The site on this target, an AHH domain-containing protein from Lysinibacillus, poses a mixed chemical problem. Hydrophobic side chains lie beside a helix rich in lysine and arginine, so a binder has to cover a greasy surface without stranding the neighboring charges. The starting design is a helical minibinder of 93 residues.

Target sequence: MDIFGLSRAPSQILAANLKKGGSKTAGHQAHHVIPTNVWKQYQTFFNDIGMGGLRDEAFNGMMIPSNPDTLKGSIFDFIHNTSHSAYNSNVMNRVGNIYAEFDNNLIDEKQARKQIRKLQM

Starting binder: SSNDSPESIRIIIYTILSIVLILVKSGKSAEDIKNYLEKEREKYKKVPALEFFLSRLIIHTEGMSEEDADSVVEIFKVVGEKVIKRAELLASQ

Co-folded model of the target and the binder:
């Protein structure tokens, strides 16, 4: 947020945090590991486990080359082997499973945070 | 082989992960671990697979407790094998 209360887009905040952590940003674009739509769906869950404000932190992101020709056949292909919608659905299901364990008291807040962080690695 | 061969990348990744565990078990601070990893990232900045691997490792070892170190390193062996597989595929092209 700037001093006038204007919010930055989530990807701009994420990129700033990744740059602060030492990630290369020139010619790259910041991508959320847990997408913003998934985070919105589970916002109450993230609040309950003490992660509610952590959507745009560096550990929820990675810098990916912006140039489509560079991206094809690069080491980043594992990110782009899956359609955007299929990736989002997979992450939604994985977060949903962790939430279900937490909501059913099978895991506590600390264990849920660890599982979310494992997903983000 | 050179630093950018898949075989060299594997050796370098496993060496880095072993050193991270040694630093943790020796009682080194999170800042000491970060400084080591940043030095290695600079050393291998021309090797995309290693630069990527080290960038993620730096992010995910920040503030890492000693009790979590074995778990994080095991996860990063899996991350490393995915990176190595991609490097092998690129080398075959």
């Amino acid at each position: 947020m700037d001093i006038f209360g204007l919010s930055r887009a989530p990807s701009q905040i994420l990129a700033a945090n990744l740059k602060k952590g030492g990630s290369k940003t020139a010619g790259h674009q910041a991508h959320h590991v847990i997408p913003t739509n998934v985070w919105k769906q589970y916002q109450t869950f993230f609040n309950d486990i003490g992660m509610g404000g952590l959507r745009d932190e560096a550990f929820n992101g990675m810098m990916i080359p912006s140039n489509p020709d560079t991206l094809k056949g690069s080491i980043f292909d594992f990110i782009h082997n899956t359609s955007h919608s299929a990736y989002n659905s997979n992450v939604m299901n994985r977060v949903g499973n962790i939430y279900a364990e937490f909501d059913n008291n099978l895991i506590d807040e600390k264990q849920a945070r660890k599982q979310i962080r494992k997903l983000q690695m | 082989s050179s630093n950018d061969s898949p075989e060299s990348i594997r050796i370098i990744i496993y060496t880095i992960l072993s050193i991270v565990l040694i630093l943790v078990k020796s009682g080194k601070s999170a800042e000491d671990i970060k400084n080591y990893l940043e030095k290695e990232r600079e050393k291998y900045k021309k090797v995309p697979a290693l630069e990527f691997f080290l960038s993620r490792l730096i992010i995910h070892t920040e503030g890492m407790s000693e009790e979590d170190a074995d778990s994080v390193v095991e996860i990063f062996k899996v991350v490393g094998e995915k990176v190595i597989k991609r490097a092998e595929l690129l080398a075959s092209q």

All structures and changes in binding described here are computational predictions, unconfirmed by experiment. Each step modifies the incumbent, the best design so far, and is compared with it. Residues belong to the binder unless marked as the target's.

## Step 1: Positions 41, 52 and 67

R41M, F52R and E67A together are computed to be strongly unfavorable. In the incumbent, R41 hydrogen-bonds to the backbone of target G22, F52 rests on target I75 and F76, and E67 pairs with target K114. The variant has no reliable placement. Putting a charge against hydrophobic residues is a plausible cause, though polar contacts are removed too.

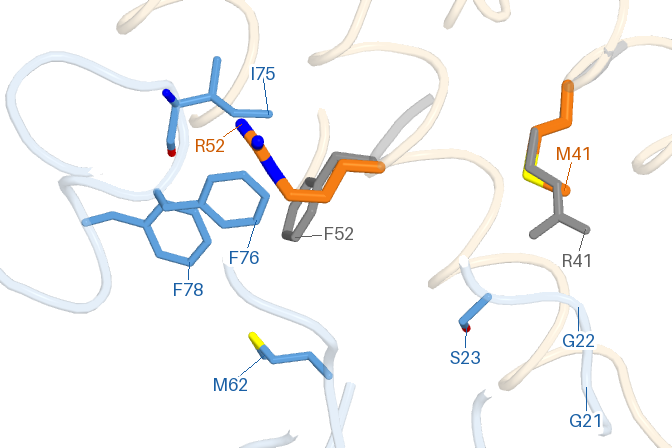
F52R and R41M near target G22, I75 and F76, overlaid on the earlier pose, with old side chains gray, new ones orange and target residues blue. Throughout, dashed lines are the polar contacts of just the one model drawn; a bond that most other predictions lack is treated as absent in the text.

## Step 2: Positions 56 and 67

Combining R56S with E67L is also computed to be highly unfavorable. R56 lies against target M62 and hydrogen-bonds to the backbone of target Q120. Serine probably cannot reach that far, and leucine cannot replace the E67 salt bridge. The binding geometry becomes uncertain.

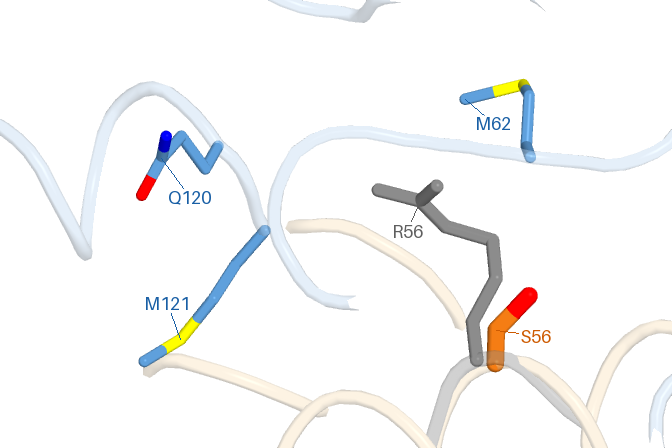
R56S overlaid on the earlier pose, with target M62, Q120 and M121.

## Step 3: Positions 56 and 86

For R56A with R86Y, the computed effect is strongly unfavorable, with no dependable pose. Alanine lacks the reach of R56, while tyrosine lacks the charge that pairs R86, on helix 4, with target D77. Either loss could be responsible.

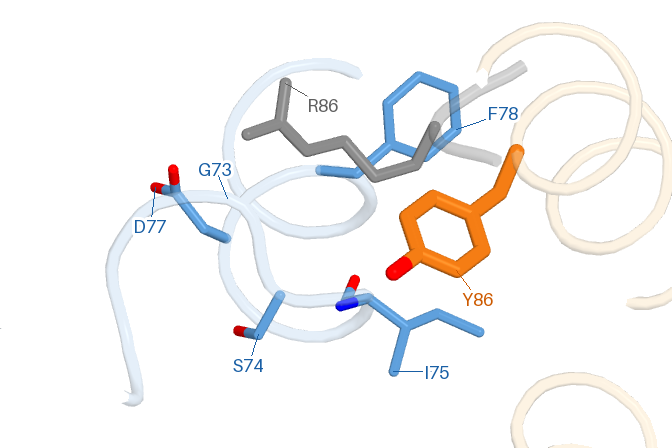
R86Y beside target S74, I75, D77 and F78.

## Step 4: Positions 52 and 60

F52I plus H60W is computed to be very unfavorable. H60, on helix 3, fits against target F59, Q120 and M121. Tryptophan may crowd that space, and isoleucine may cover target I75 and F76 less well than a ring, but the modelled complex is too uncertain to tell.

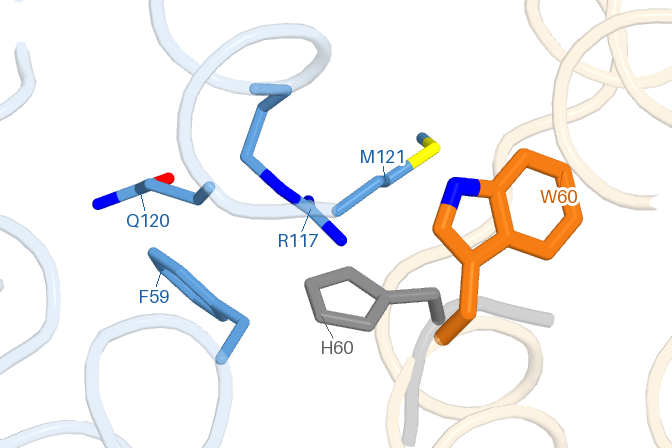
H60W overlaid on the earlier pose, with target F59, R117, Q120 and M121.

## Step 5: Positions 76 and 90

F76W and L90F are computed to be roughly neutral, so the incumbent stays. W76 meets target M121 as phenylalanine does, while F90 leaves target G73 and S74 and only grazes target T70. A hydrogen bond gained between S71 and target K118 may offset the one H60 loses to target Q120.

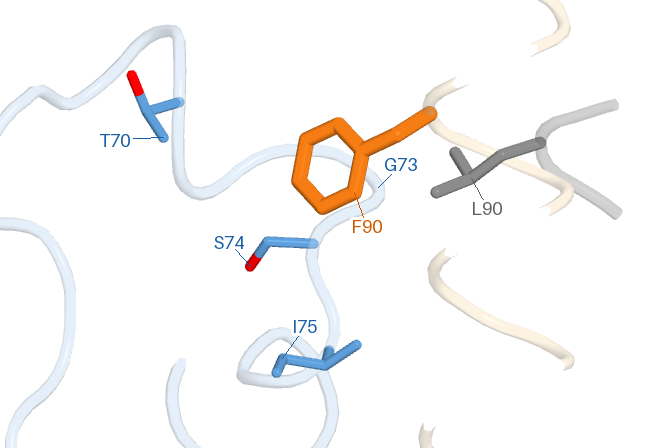
L90F near target T70, G73 and S74.

## Step 6: Positions 76, 86 and 90

The set F76L, R86A and L90F is computed to be strongly unfavorable and yields no trustworthy complex. Since F90 is tolerated in step 5, suspicion falls on the other substitutions: the loss of the ring beside target M121, or of R86's contacts with target I75 and D77.

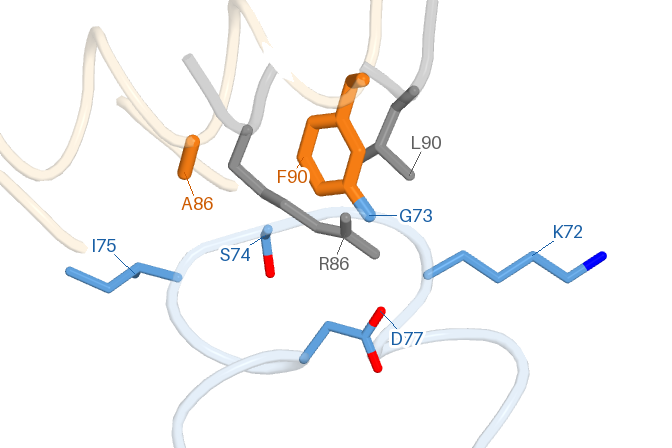
R86A and L90F near target G73, S74, I75 and D77.

## Step 7: Positions 65 and 71

S65Q with S71D is computed to be favorable, and both pass into a new incumbent. Neither serine holds a steady target contact, nor does Q65, but D71 forms a salt bridge with target K114. The binder shifts, and E74 joins that lysine as D68 lets go. Better charge pairing is a likely explanation, although neither substitution is tested alone.

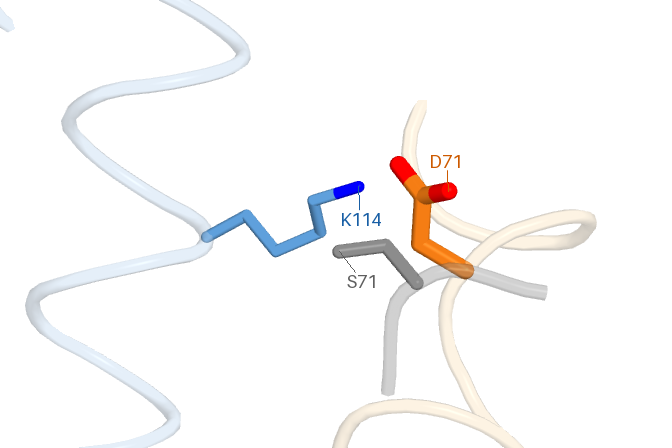
S71D and target K114, with the old binder overlaid on the new pose.

## Step 8: Positions 62 and 64

E62N and M64A are computed to make little difference and are not kept. In this loop, E62 sits near the like charge of target E57, and M64 brushes target R117. Neither replacement makes steady contact, suggesting that the repulsion and the packing are minor or cancel out.

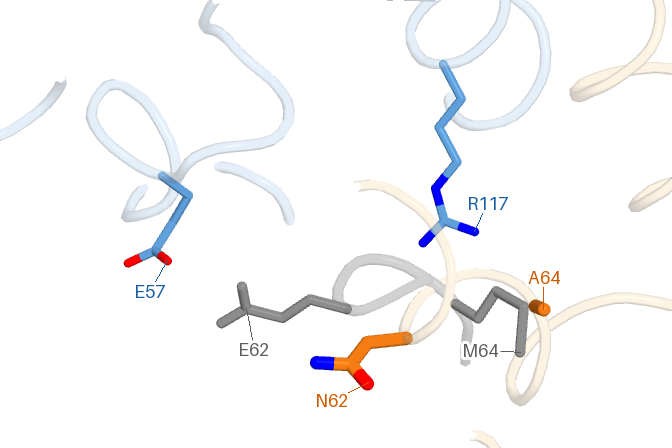
E62N and M64A with target E57 and R117.

## Step 9: Positions 82 and 86

Pairing K82I with R86K is computed to be markedly unfavorable. I82 cannot make K82's hydrogen bond to the backbone of target M121. K86 keeps the salt bridge with target D77 but loses arginine's bond to the backbone of target S74. Preserving that charge pair is apparently not enough.

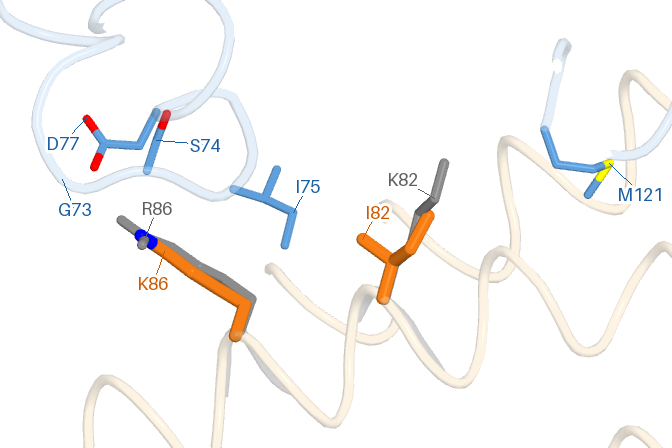
R86K and K82I with target S74, I75, D77 and M121.

## Step 10: Positions 60 and 86

H60Q and R86Y are computed to be favorable and become part of the incumbent. Q60 adds hydrogen bonds to target R117 and the backbone of target F59. Y86 gives up target D77, but lies against target S74, I75 and F78 and bonds to the backbone of target G73 and I75. K85 and L89 also reach target F78, extending the covered hydrophobic surface. In hindsight, R56A looks the likelier liability in step 3, although the background differs.

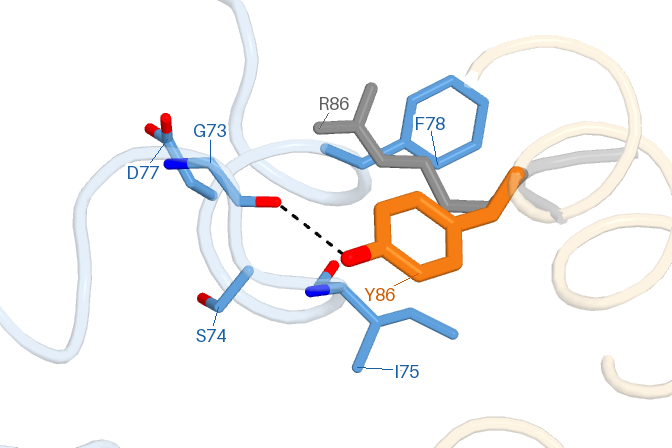
R86Y with target G73, S74, I75, D77 and F78.

## Step 11: Positions 56 and 76

With R56M and F76L, the change is computed to be strongly unfavorable, and no clear pose emerges. R56 now hydrogen-bonds to the backbone of target G61 and Q120. Methionine offers length without hydrogen-bond donors, a lack that may matter here. F76 only skims target M121, so contacts would not readily explain a cost from F76L.

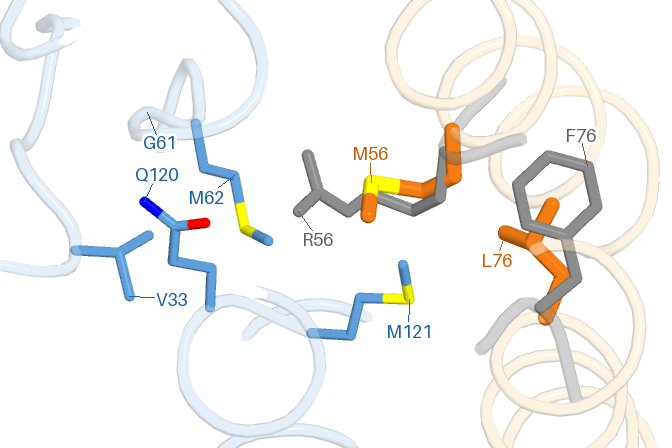
R56M and F76L overlaid on the earlier pose, with target G61, M62, Q120 and M121.

## Step 12: Positions 52, 76 and 86

F52Y, F76H and Y86L are computed to be severely unfavorable, leaving the placement unresolved. F52 now nestles among target M62, I75, F76 and I79, where a hydroxyl might be buried without a partner. Leucine also removes the ring beside target F78, and the contribution of H76 is unknown.

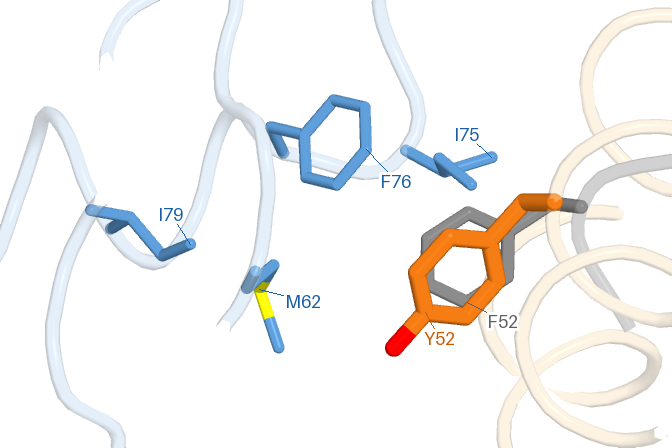
F52Y overlaid on the earlier pose, with target M62, I75, F76 and I79.

## Step 13: Positions 52 and 74

The computed effect of F52A with E74D is unfavorable. A52 retains only target I75 from the hydrophobic cluster, and R56 and I59 also lose packing. D74 preserves the salt bridges to target K114 and K118, so the missing ring is the more probable cause.

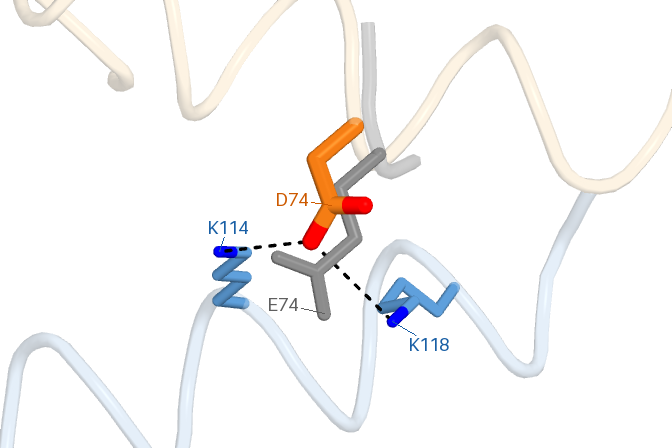
E74D with target K114 and K118.

## Step 14: Positions 63, 78 and 86

Together, G63Y, V78L and Y86H are computed to be strongly unfavorable. Y63 touches target F59, but the loop's backbone bond to target R117 disappears, and L78 loses valine's contact with target M121. H86 keeps tyrosine's backbone partners yet no longer reaches target F78, hinting that those hydrogen bonds cannot make up for lost packing.

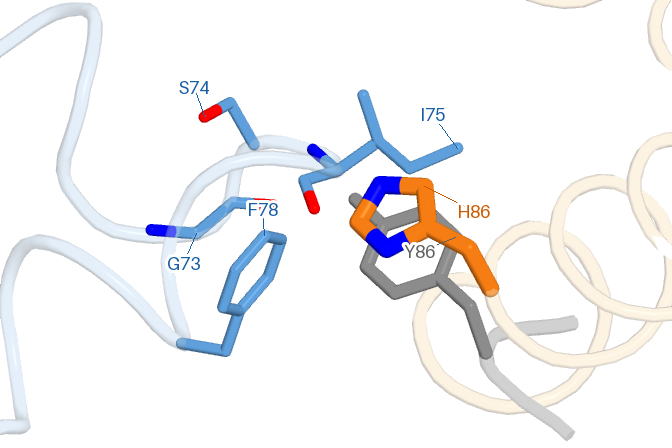
Y86H with target G73, S74, I75 and F78.

## Step 15: Positions 75 and 76

I75E with F76V is computed to be very unfavorable, and the binder finds no convincing position. I75 packs against target K114, R117, K118 and M121. Those charges might seem to invite glutamate, but lysine and arginine have long hydrocarbon stems that may suit isoleucine better. F76V could also contribute.

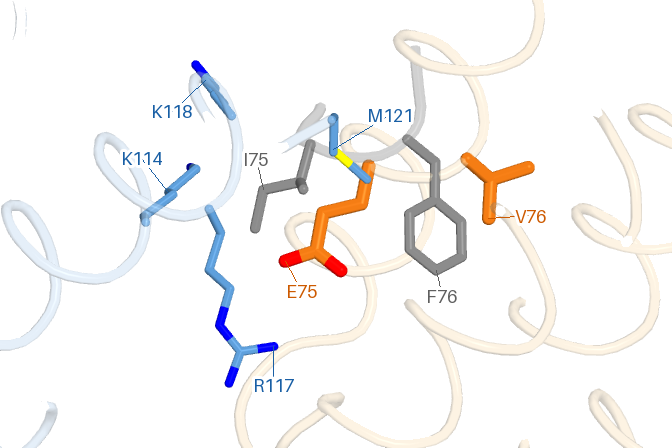
I75E and F76V overlaid on the earlier pose, with target K114, R117, K118 and M121.

## Step 16: Positions 30, 79 and 86

A30L, V79L and Y86F are computed to be favorable, and all are kept. F86 still covers target S74, I75 and F78 without tyrosine's hydrogen bonds, suggesting that the ring matters more than the hydroxyl. L79 meets target M121 as valine does, and position 30 has no steady target contact before or after. The contacts do not reveal the source of the gain.

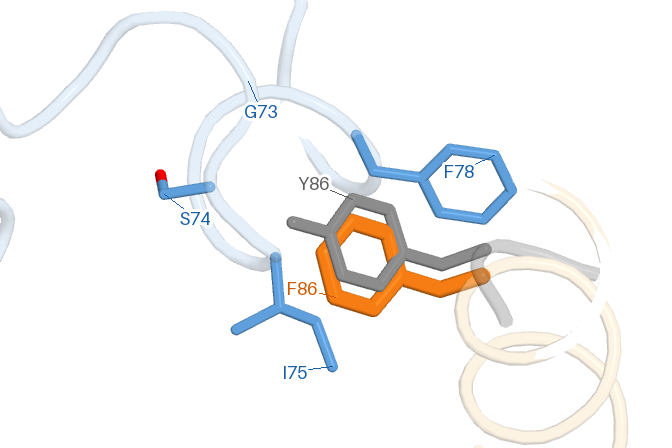
Y86F with target G73, S74, I75 and F78.

## What the predictions favor

The best design overall comes from step 16 and carries A30L, H60Q, S65Q, S71D, V79L and R86F. It is computed to be far more favorable than the start, with a confidently modelled interface.

Final binder: SSNDSPESIRIIIYTILSIVLILVKSGKSLEDIKNYLEKEREKYKKVPALEFFLSRLIIQTEGMQEEDADDVVEIFKVLGEKVIKFAELLASQ

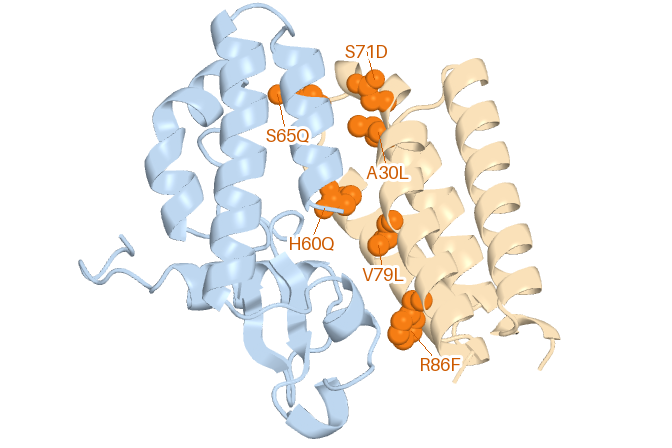
The final complex, with the target pale blue, the binder pale orange and side chains that differ from the start as orange spheres.

The predictions favor phenylalanines at binder positions 52 and 86 to cover the hydrophobic patch around target I75, and aliphatic residues at 75, 78 and 79 against target M121. They favor hydrogen-bond donors aimed at the target backbone: arginine at 56, glutamine at 60 and lysine at 82. Acids at 67, 68, 70, 71 and 74 complement target K110, R113, K114 and K118.

Most substitutions are tested in groups, so individual preferences remain inferences. The changes to avoid appear to be shrinking F52 or making it polar, replacing R56, placing a charge at 75, and reducing the ring at 76, even though it has little target contact.